Researcher: The target is a DUF3710 domain-containing protein, with this sequence: MLLTDASEPRALRLDIGAATAGAAPAVTVEAVDGDRSWTLTAPVLTVEEATELAAWLAGLAGDLTLGADEWAALTFTEPVLSLSGRRIPGGGVEVRVAVLGMRAPGAPPGDTTDVVVGLRLTDEDVRDAAVALAGEAARRS

The starting design is this minibinder: SDFLDEIKEYLRRNGISEDIVDKVIKIVKYWTAPLKNPGDKINLEFKLPGKILFLFVILEEDYTTGKLKFVVKLELR

A model of the two together, with the target as the first chain:
């Protein structure tokens, strides 16, 4: 799936790779914030957790029970990836993504950093990302 | 800081590994950093091995010091 900020040069990509026999799928996360970028390839999510994340994103786009200033957060069994989200007054969604242990281009294998990006998204963009992620998870089931 | 120590001790008392505790604390720091005004709050749900941690954090004014402090409520299910 791809989450692209509506106005700022910020994005987050999350792709579920093929699983090796007897192993969890490798998940690739890429974050961009202006001129800076980071990557992580690790078993960040199970296929089941990716399905849960897709449902959570779809809920943010349609969930009218969250207040405009009320944040909801989701974290997984391996707490490397966390998302928080809120509805924006006037429409749309703000999603914040925290990823632990990312690497900048050219960094040595042990030289990692935690990355937090905030993304302002339309309801349509969030639904499209949720559908894309659900499709990736279904293909890996 | 005191609220982070409270979360650490709660998790340790409940047998959560130090590796997971450290990651949870990092995420809590990142999600509470934007809370600036009294009444600002967040609900956090951590899916841990065989358990779910429910964490509520609210920023309150401490009337005894006149400073802001974080107040937490914790539950493992």

Modeller: Every structure and binding outcome here is computed rather than measured.

Researcher: With E to I at position 45, does the binder hold the target more tightly?

Modeller: No, predicted binding is essentially unchanged, so the starting design remains the template, our best so far. Position 45, in the binder's first strand, hydrogen-bonds to target T75 through its backbone with either side chain. Binder K41 gains contact with target E70, but binder K47 and P49 lose contacts around target F76 and T77.

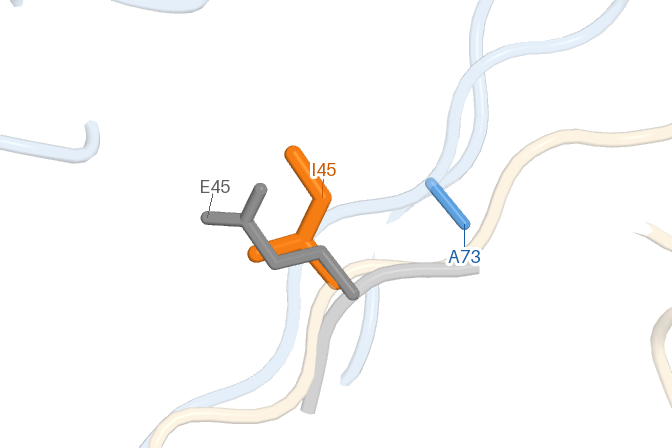
E to I at position 45 near target A73, with the old side chain gray, the new one orange and target residues blue. Each close-up shows one of several predicted models, with close polar atoms joined by dashes; the discussion ignores those that don't recur across predictions.

Researcher: What does F to M at position 46 do to binding?

Modeller: Predicted binding weakens. Binder F46, in the same strand, rests against target T75, and with methionine the complex cannot be placed reliably. A flexible chain may be a poor substitute for a flat, rigid ring.

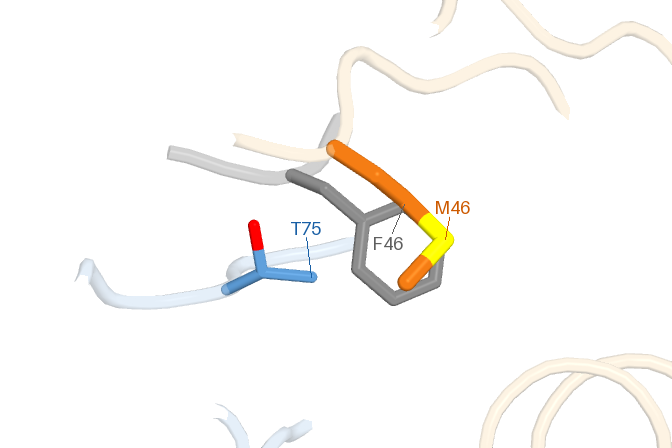
F to M at position 46, beside target T75.

Researcher: Is I to K at position 27 harmful or helpful?

Modeller: Very harmful, the predictions say. I27, in the binder's second helix, nestles against target P79, S82 and L100, while the lysine mutant has no dependable binding arrangement. Burying a charge in this largely nonpolar patch is probably costly.

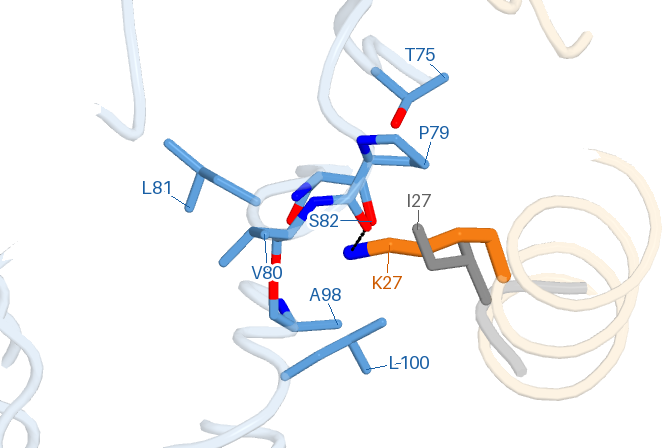
I to K at position 27, with target residues including P79, S82 and L100.

Researcher: Do Y to V at position 30 and K to Q at position 47 together improve or worsen binding?

Modeller: They are predicted to worsen it, and the binder's placement becomes uncertain. Binder Y30, in the second helix, lies against target L100 and V116 and hydrogen-bonds to D114. Binder K47, in the first strand, forms a salt bridge with target E52. Valine lacks the hydroxyl and glutamine the charge, but their effects cannot be separated.

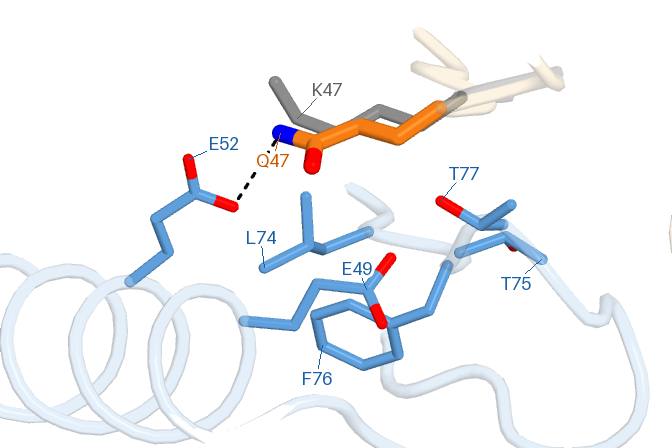
K to Q at position 47, with target residues including E52, F76 and T77.

Researcher: After K to N at position 26, how well does it bind?

Modeller: Less well than the template, by prediction. Binder K26, in the second helix, touches target L100 and forms a salt bridge with D114. The short, neutral asparagine keeps only the L100 contact, so the missing charge pair is a likely cause. Binder K47 and P49 also lose contacts with target T77.

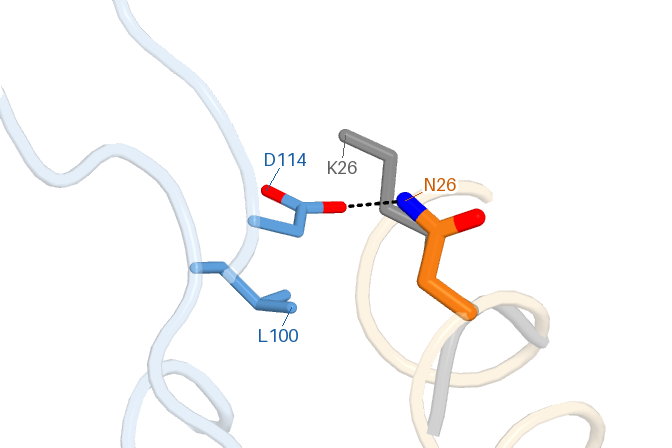
K to N at position 26, beside target L100 and D114.

Researcher: Does a mutant with L to Q at position 44 and K to E at position 47 bind more tightly?

Modeller: No, it is expected to bind more weakly, and no reliable complex emerges. Binder L44, in the first strand, only grazes target A73. Glutamate at 47 puts a negative charge where lysine pairs with target E52. Repulsion is plausible, though neither edit is isolated.

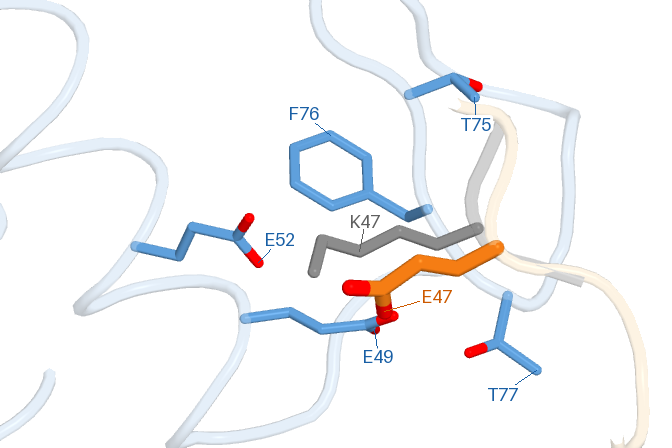
K to E at position 47, with target residues including E49 and E52.

Researcher: What follows from I to Q at position 27?

Modeller: Computed binding becomes much weaker. Isoleucine's fit against target P79, S82 and L100 again gives way to an uncertain placement. Glutamine is uncharged, so polarity or the loss of isoleucine's branched shape seems enough to spoil this spot.

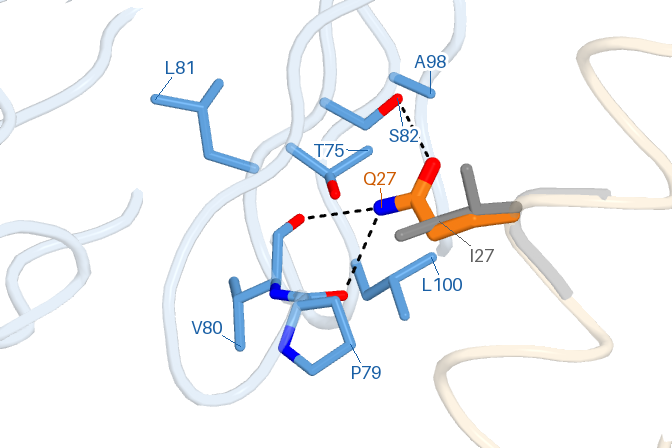
I to Q at position 27, with target residues including P79, S82 and L100.

Researcher: Does Y to I at position 30 harm or help?

Modeller: It helps greatly in the predictions, and this mutant becomes the template. Tyrosine's contacts with target L100 and D114 go, including the hydrogen bond, while isoleucine keeps V116 and adds A98. Binder K47 gains a backbone bond to target T75, though binder P49 leaves target T77. A compact nonpolar side chain may seat the helix better on the target's strands.

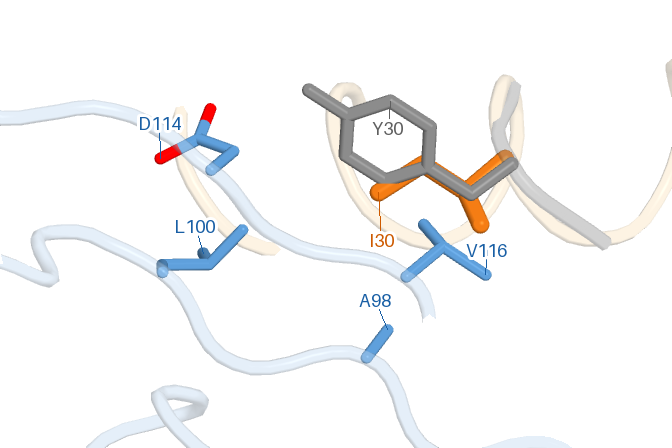
Y to I at position 30, with target A98, L100, D114 and V116.

Researcher: Can you tell me whether W to N at position 31 improves or worsens binding?

Modeller: It worsens predicted binding greatly. Binder W31, in the second helix, hydrogen-bonds to target S82 and covers S82 to S84 and R96 to A98. Asparagine bonds to S82 and S84 but gives up that coverage. New contacts with target W71 and R96 apparently cannot compensate in this template, and binder K47 loses its backbone bond to target T75.

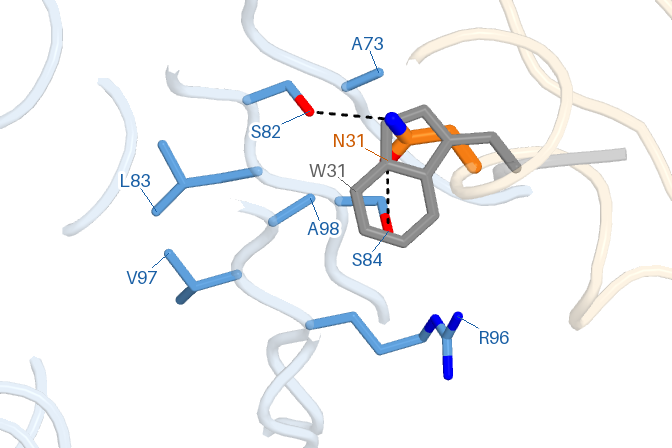
W to N at position 31, with target residues including S82, S84, R96 and A98.

Researcher: How does the binder fare with W to F at position 31 and E to I at position 45?

Modeller: Far worse than the template, as modelled. Phenylalanine keeps most of tryptophan's contacts but cannot hydrogen-bond to target S82. Position 45 loses contact with target L74, and binder K47 loses its backbone bond to target T75 and its contact with F76. This mutant alone cannot tell us which edit is responsible.

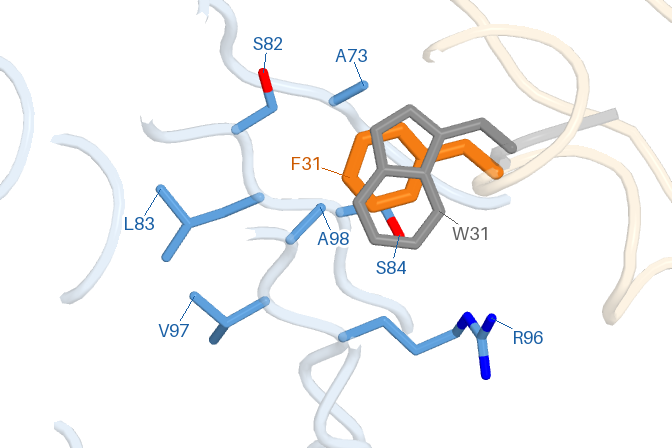
W to F at position 31, with target residues including S82, S84, R96 and A98.

Researcher: Does E to I at position 45, alone on the current template, give tighter binding?

Modeller: Yes, predicted binding is tighter, and this becomes the template. Here binder E45 sits near target E52, a like charge. Isoleucine removes that pairing, keeps the contact with target L74, and forms backbone bonds with A73 as well as T75. The edit is neutral in the starting design, so its benefit seems to depend on how the binder sits with I30. It also points to F31 as the problem in the previous mutant.

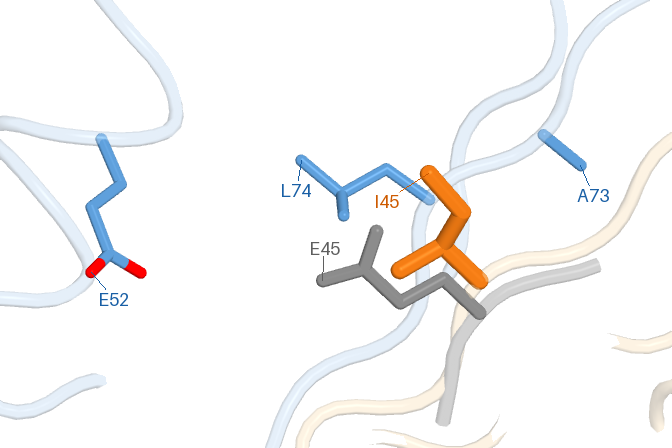
E to I at position 45, with target E52, A73 and L74.

Researcher: What consequence does K to Q at position 26 have?

Modeller: Binding is predicted to become much weaker. Glutamine still touches target L100 and reaches D114, but a hydrogen bond replaces the salt bridge. Together with the asparagine result, this suggests that the positive charge itself matters.

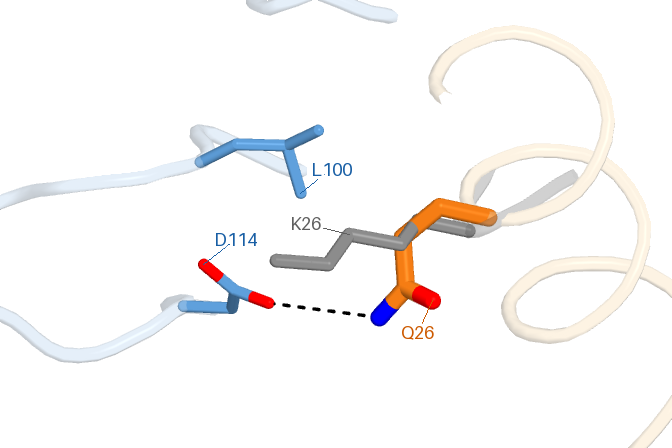
K to Q at position 26, beside target L100 and D114.

Researcher: Is L to T at position 48 harmful or helpful?

Modeller: Very harmful, by prediction. L48, in the binder's first strand, only brushes target T77, and threonine makes no lasting contact. Binder K23 gains a salt bridge with target E78, while binder K47 loses contact with target L74 and a backbone bond to T77. Leucine may help position the strand, though the contacts hardly explain so large a drop.

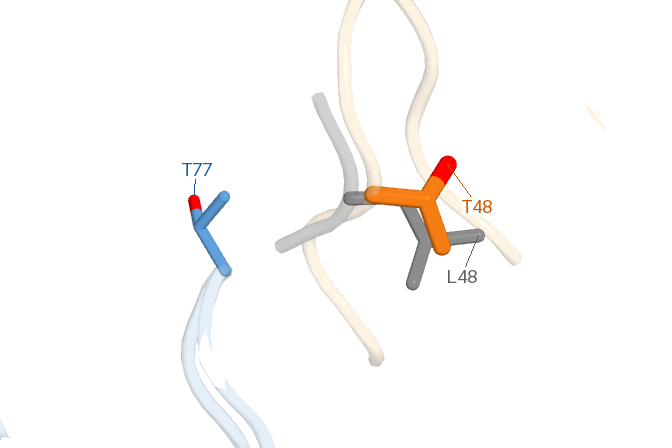
L to T at position 48, near target T77.

Researcher: Does I to Y at position 42 improve or worsen things?

Modeller: It worsens computed binding greatly. I42, in the binder's first strand, lies against target W71. Tyrosine keeps that contact, adds A72 and A73, and hydrogen-bonds to S84. These gains do not explain the result, though the bulkier ring may crowd the site.

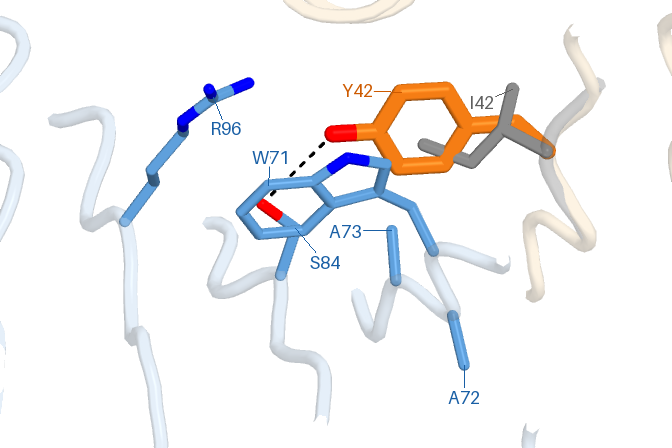
I to Y at position 42, with target residues including W71, A73 and S84.

Researcher: After K to Y at position 23, how well does it bind?

Modeller: Much less well, the predictions say. Binder K23, in the second helix, touches target P79, V80 and L100, and tyrosine drops V80. The binder gains contacts with target W71 and R96, but its I27 leaves target L100, its W31 leaves target V116, and its I45 loses the backbone bond to target A73. The ring may shift the whole binder.

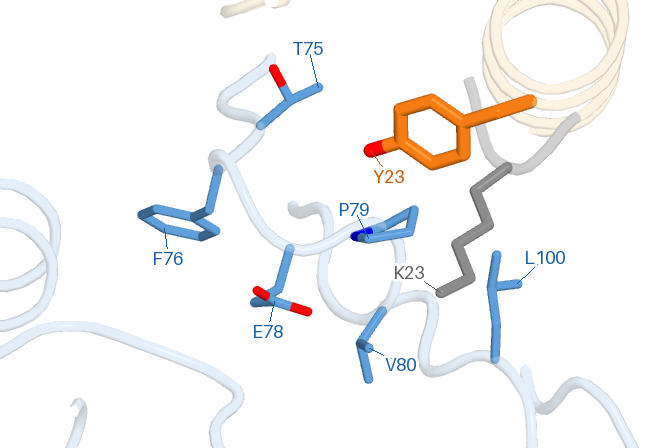
K to Y at position 23, with target residues including E78, P79, V80 and L100.

Researcher: With W to N at position 31 and L to E at position 44, is binding tighter?

Modeller: Yes, it is predicted to be tighter, and both edits enter the template. Asparagine gives up tryptophan's broad coverage but keeps the hydrogen bond to target S82. Glutamate touches target A73, as leucine does. Binder I27 gains contact with target T75, binder I30 a backbone bond to target R96, and binder P34 contact with target W71.

N31 does badly on the earlier template, so its value seems to depend on E44, I45 or both. Neither new edit can take the credit alone.

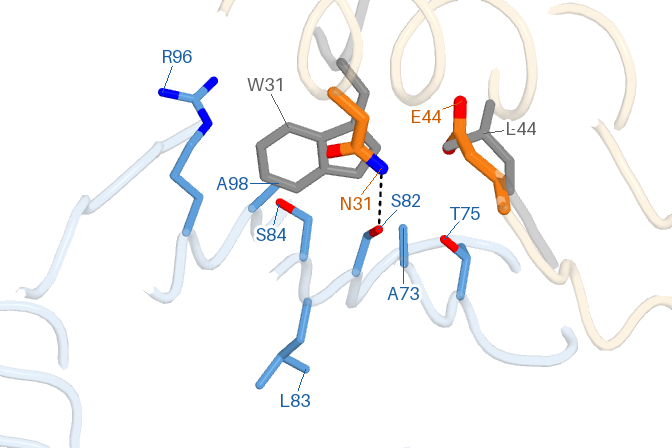
W to N at position 31 and L to E at position 44, with target residues including A73, S82 and R96.

Researcher: What does K to R at position 51 do?

Modeller: Predicted binding is about the same, so the template keeps lysine. The position is in the binder's second strand, where neither side chain makes lasting contact with the target, and the charge is conserved.

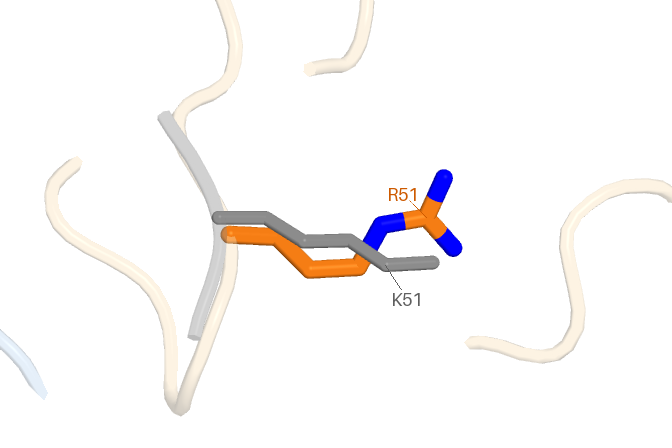
K to R at position 51, with no target residue close enough to be drawn.

Researcher: On this template, is K to Y at position 23 harmful or helpful?

Modeller: Harmful, as modelled. Both side chains touch target P79 and L100. Despite gains elsewhere, binder I27 loses target T75 and L100, and binder I45 loses target L74. Again the ring seems to unsettle other contacts.

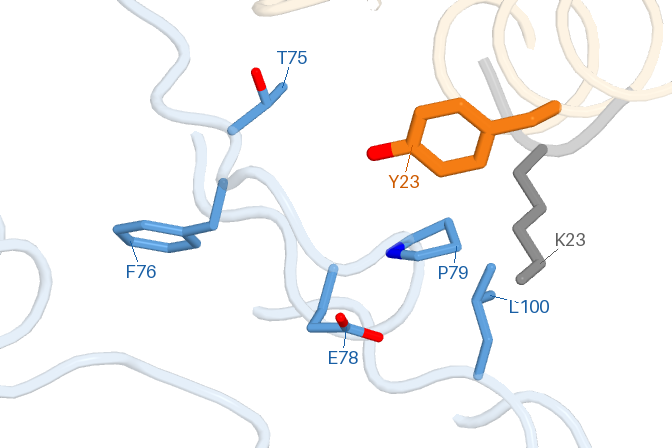
K to Y at position 23, with target residues including E78, P79 and L100.

Researcher: Does F to Y at position 46 improve or worsen binding?

Modeller: Neither; it is predicted to be neutral, and F46 stays. Tyrosine rests on target T75 as phenylalanine does. Given the methionine result, the aromatic ring seems to be what counts.

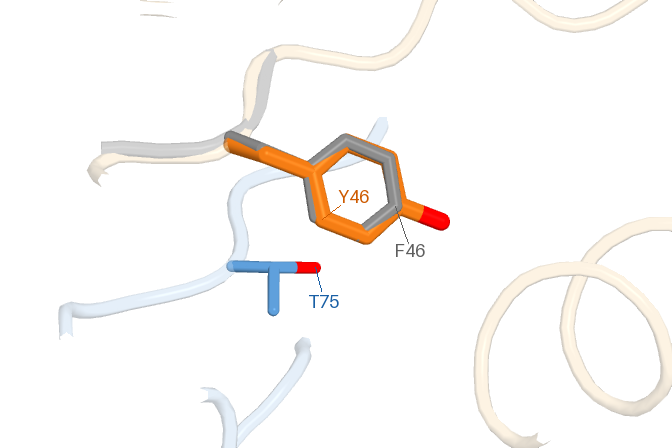
F to Y at position 46, beside target T75.

Researcher: Which design is best overall?

Modeller: The one with Y to I at position 30, W to N at position 31, L to E at position 44 and E to I at position 45. It is predicted to bind far better than the starting design, with a confidently modelled interface. Its sequence is: SDFLDEIKEYLRRNGISEDIVDKVIKIVKINTAPLKNPGDKINEIFKLPGKILFLFVILEEDYTTGKLKFVVKLELR

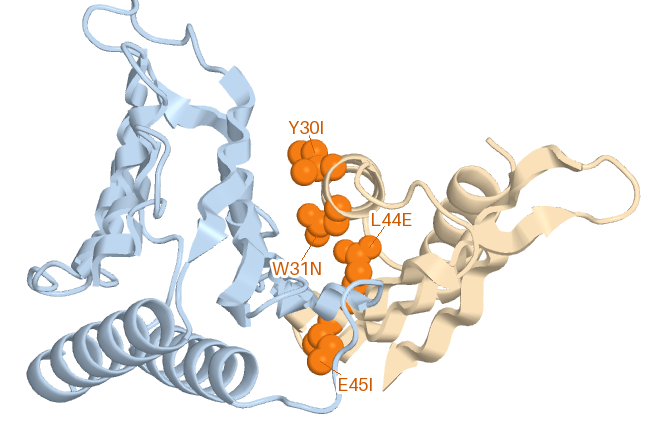
The final complex, with the target pale blue, the binder pale orange and side chains that differ from the start as orange spheres.

Researcher: What does this target want from a binder?

Modeller: The predictions favor a strand and a helix working together. The binder's strand, from K41 to K47, pairs backbone to backbone with target D69, W71, A73, T75 and T77. It does best with isoleucine at 42 against target W71, isoleucine at 45 against target L74, an aromatic ring at 46 over target T75, and leucine at 48. Lysine at 47 pairs with target E52, although edits there only come in combination.

On the binder's helix, they favor isoleucine at 27 against target T75, S82 and L100, and at 30 against target A98 and V116. Position 26 wants a positive charge for target D114, and lysine suits 23 beside target P79. Position 31 does best with a hydrogen bond to target S82, from tryptophan or, alongside binder E44 and I45, asparagine.

They disfavor polar side chains at binder position 27, neutral amides at 26, tyrosine at 23, 30 or 42, methionine at 46, threonine at 48, and probably phenylalanine at 31 and negative charges near target E52.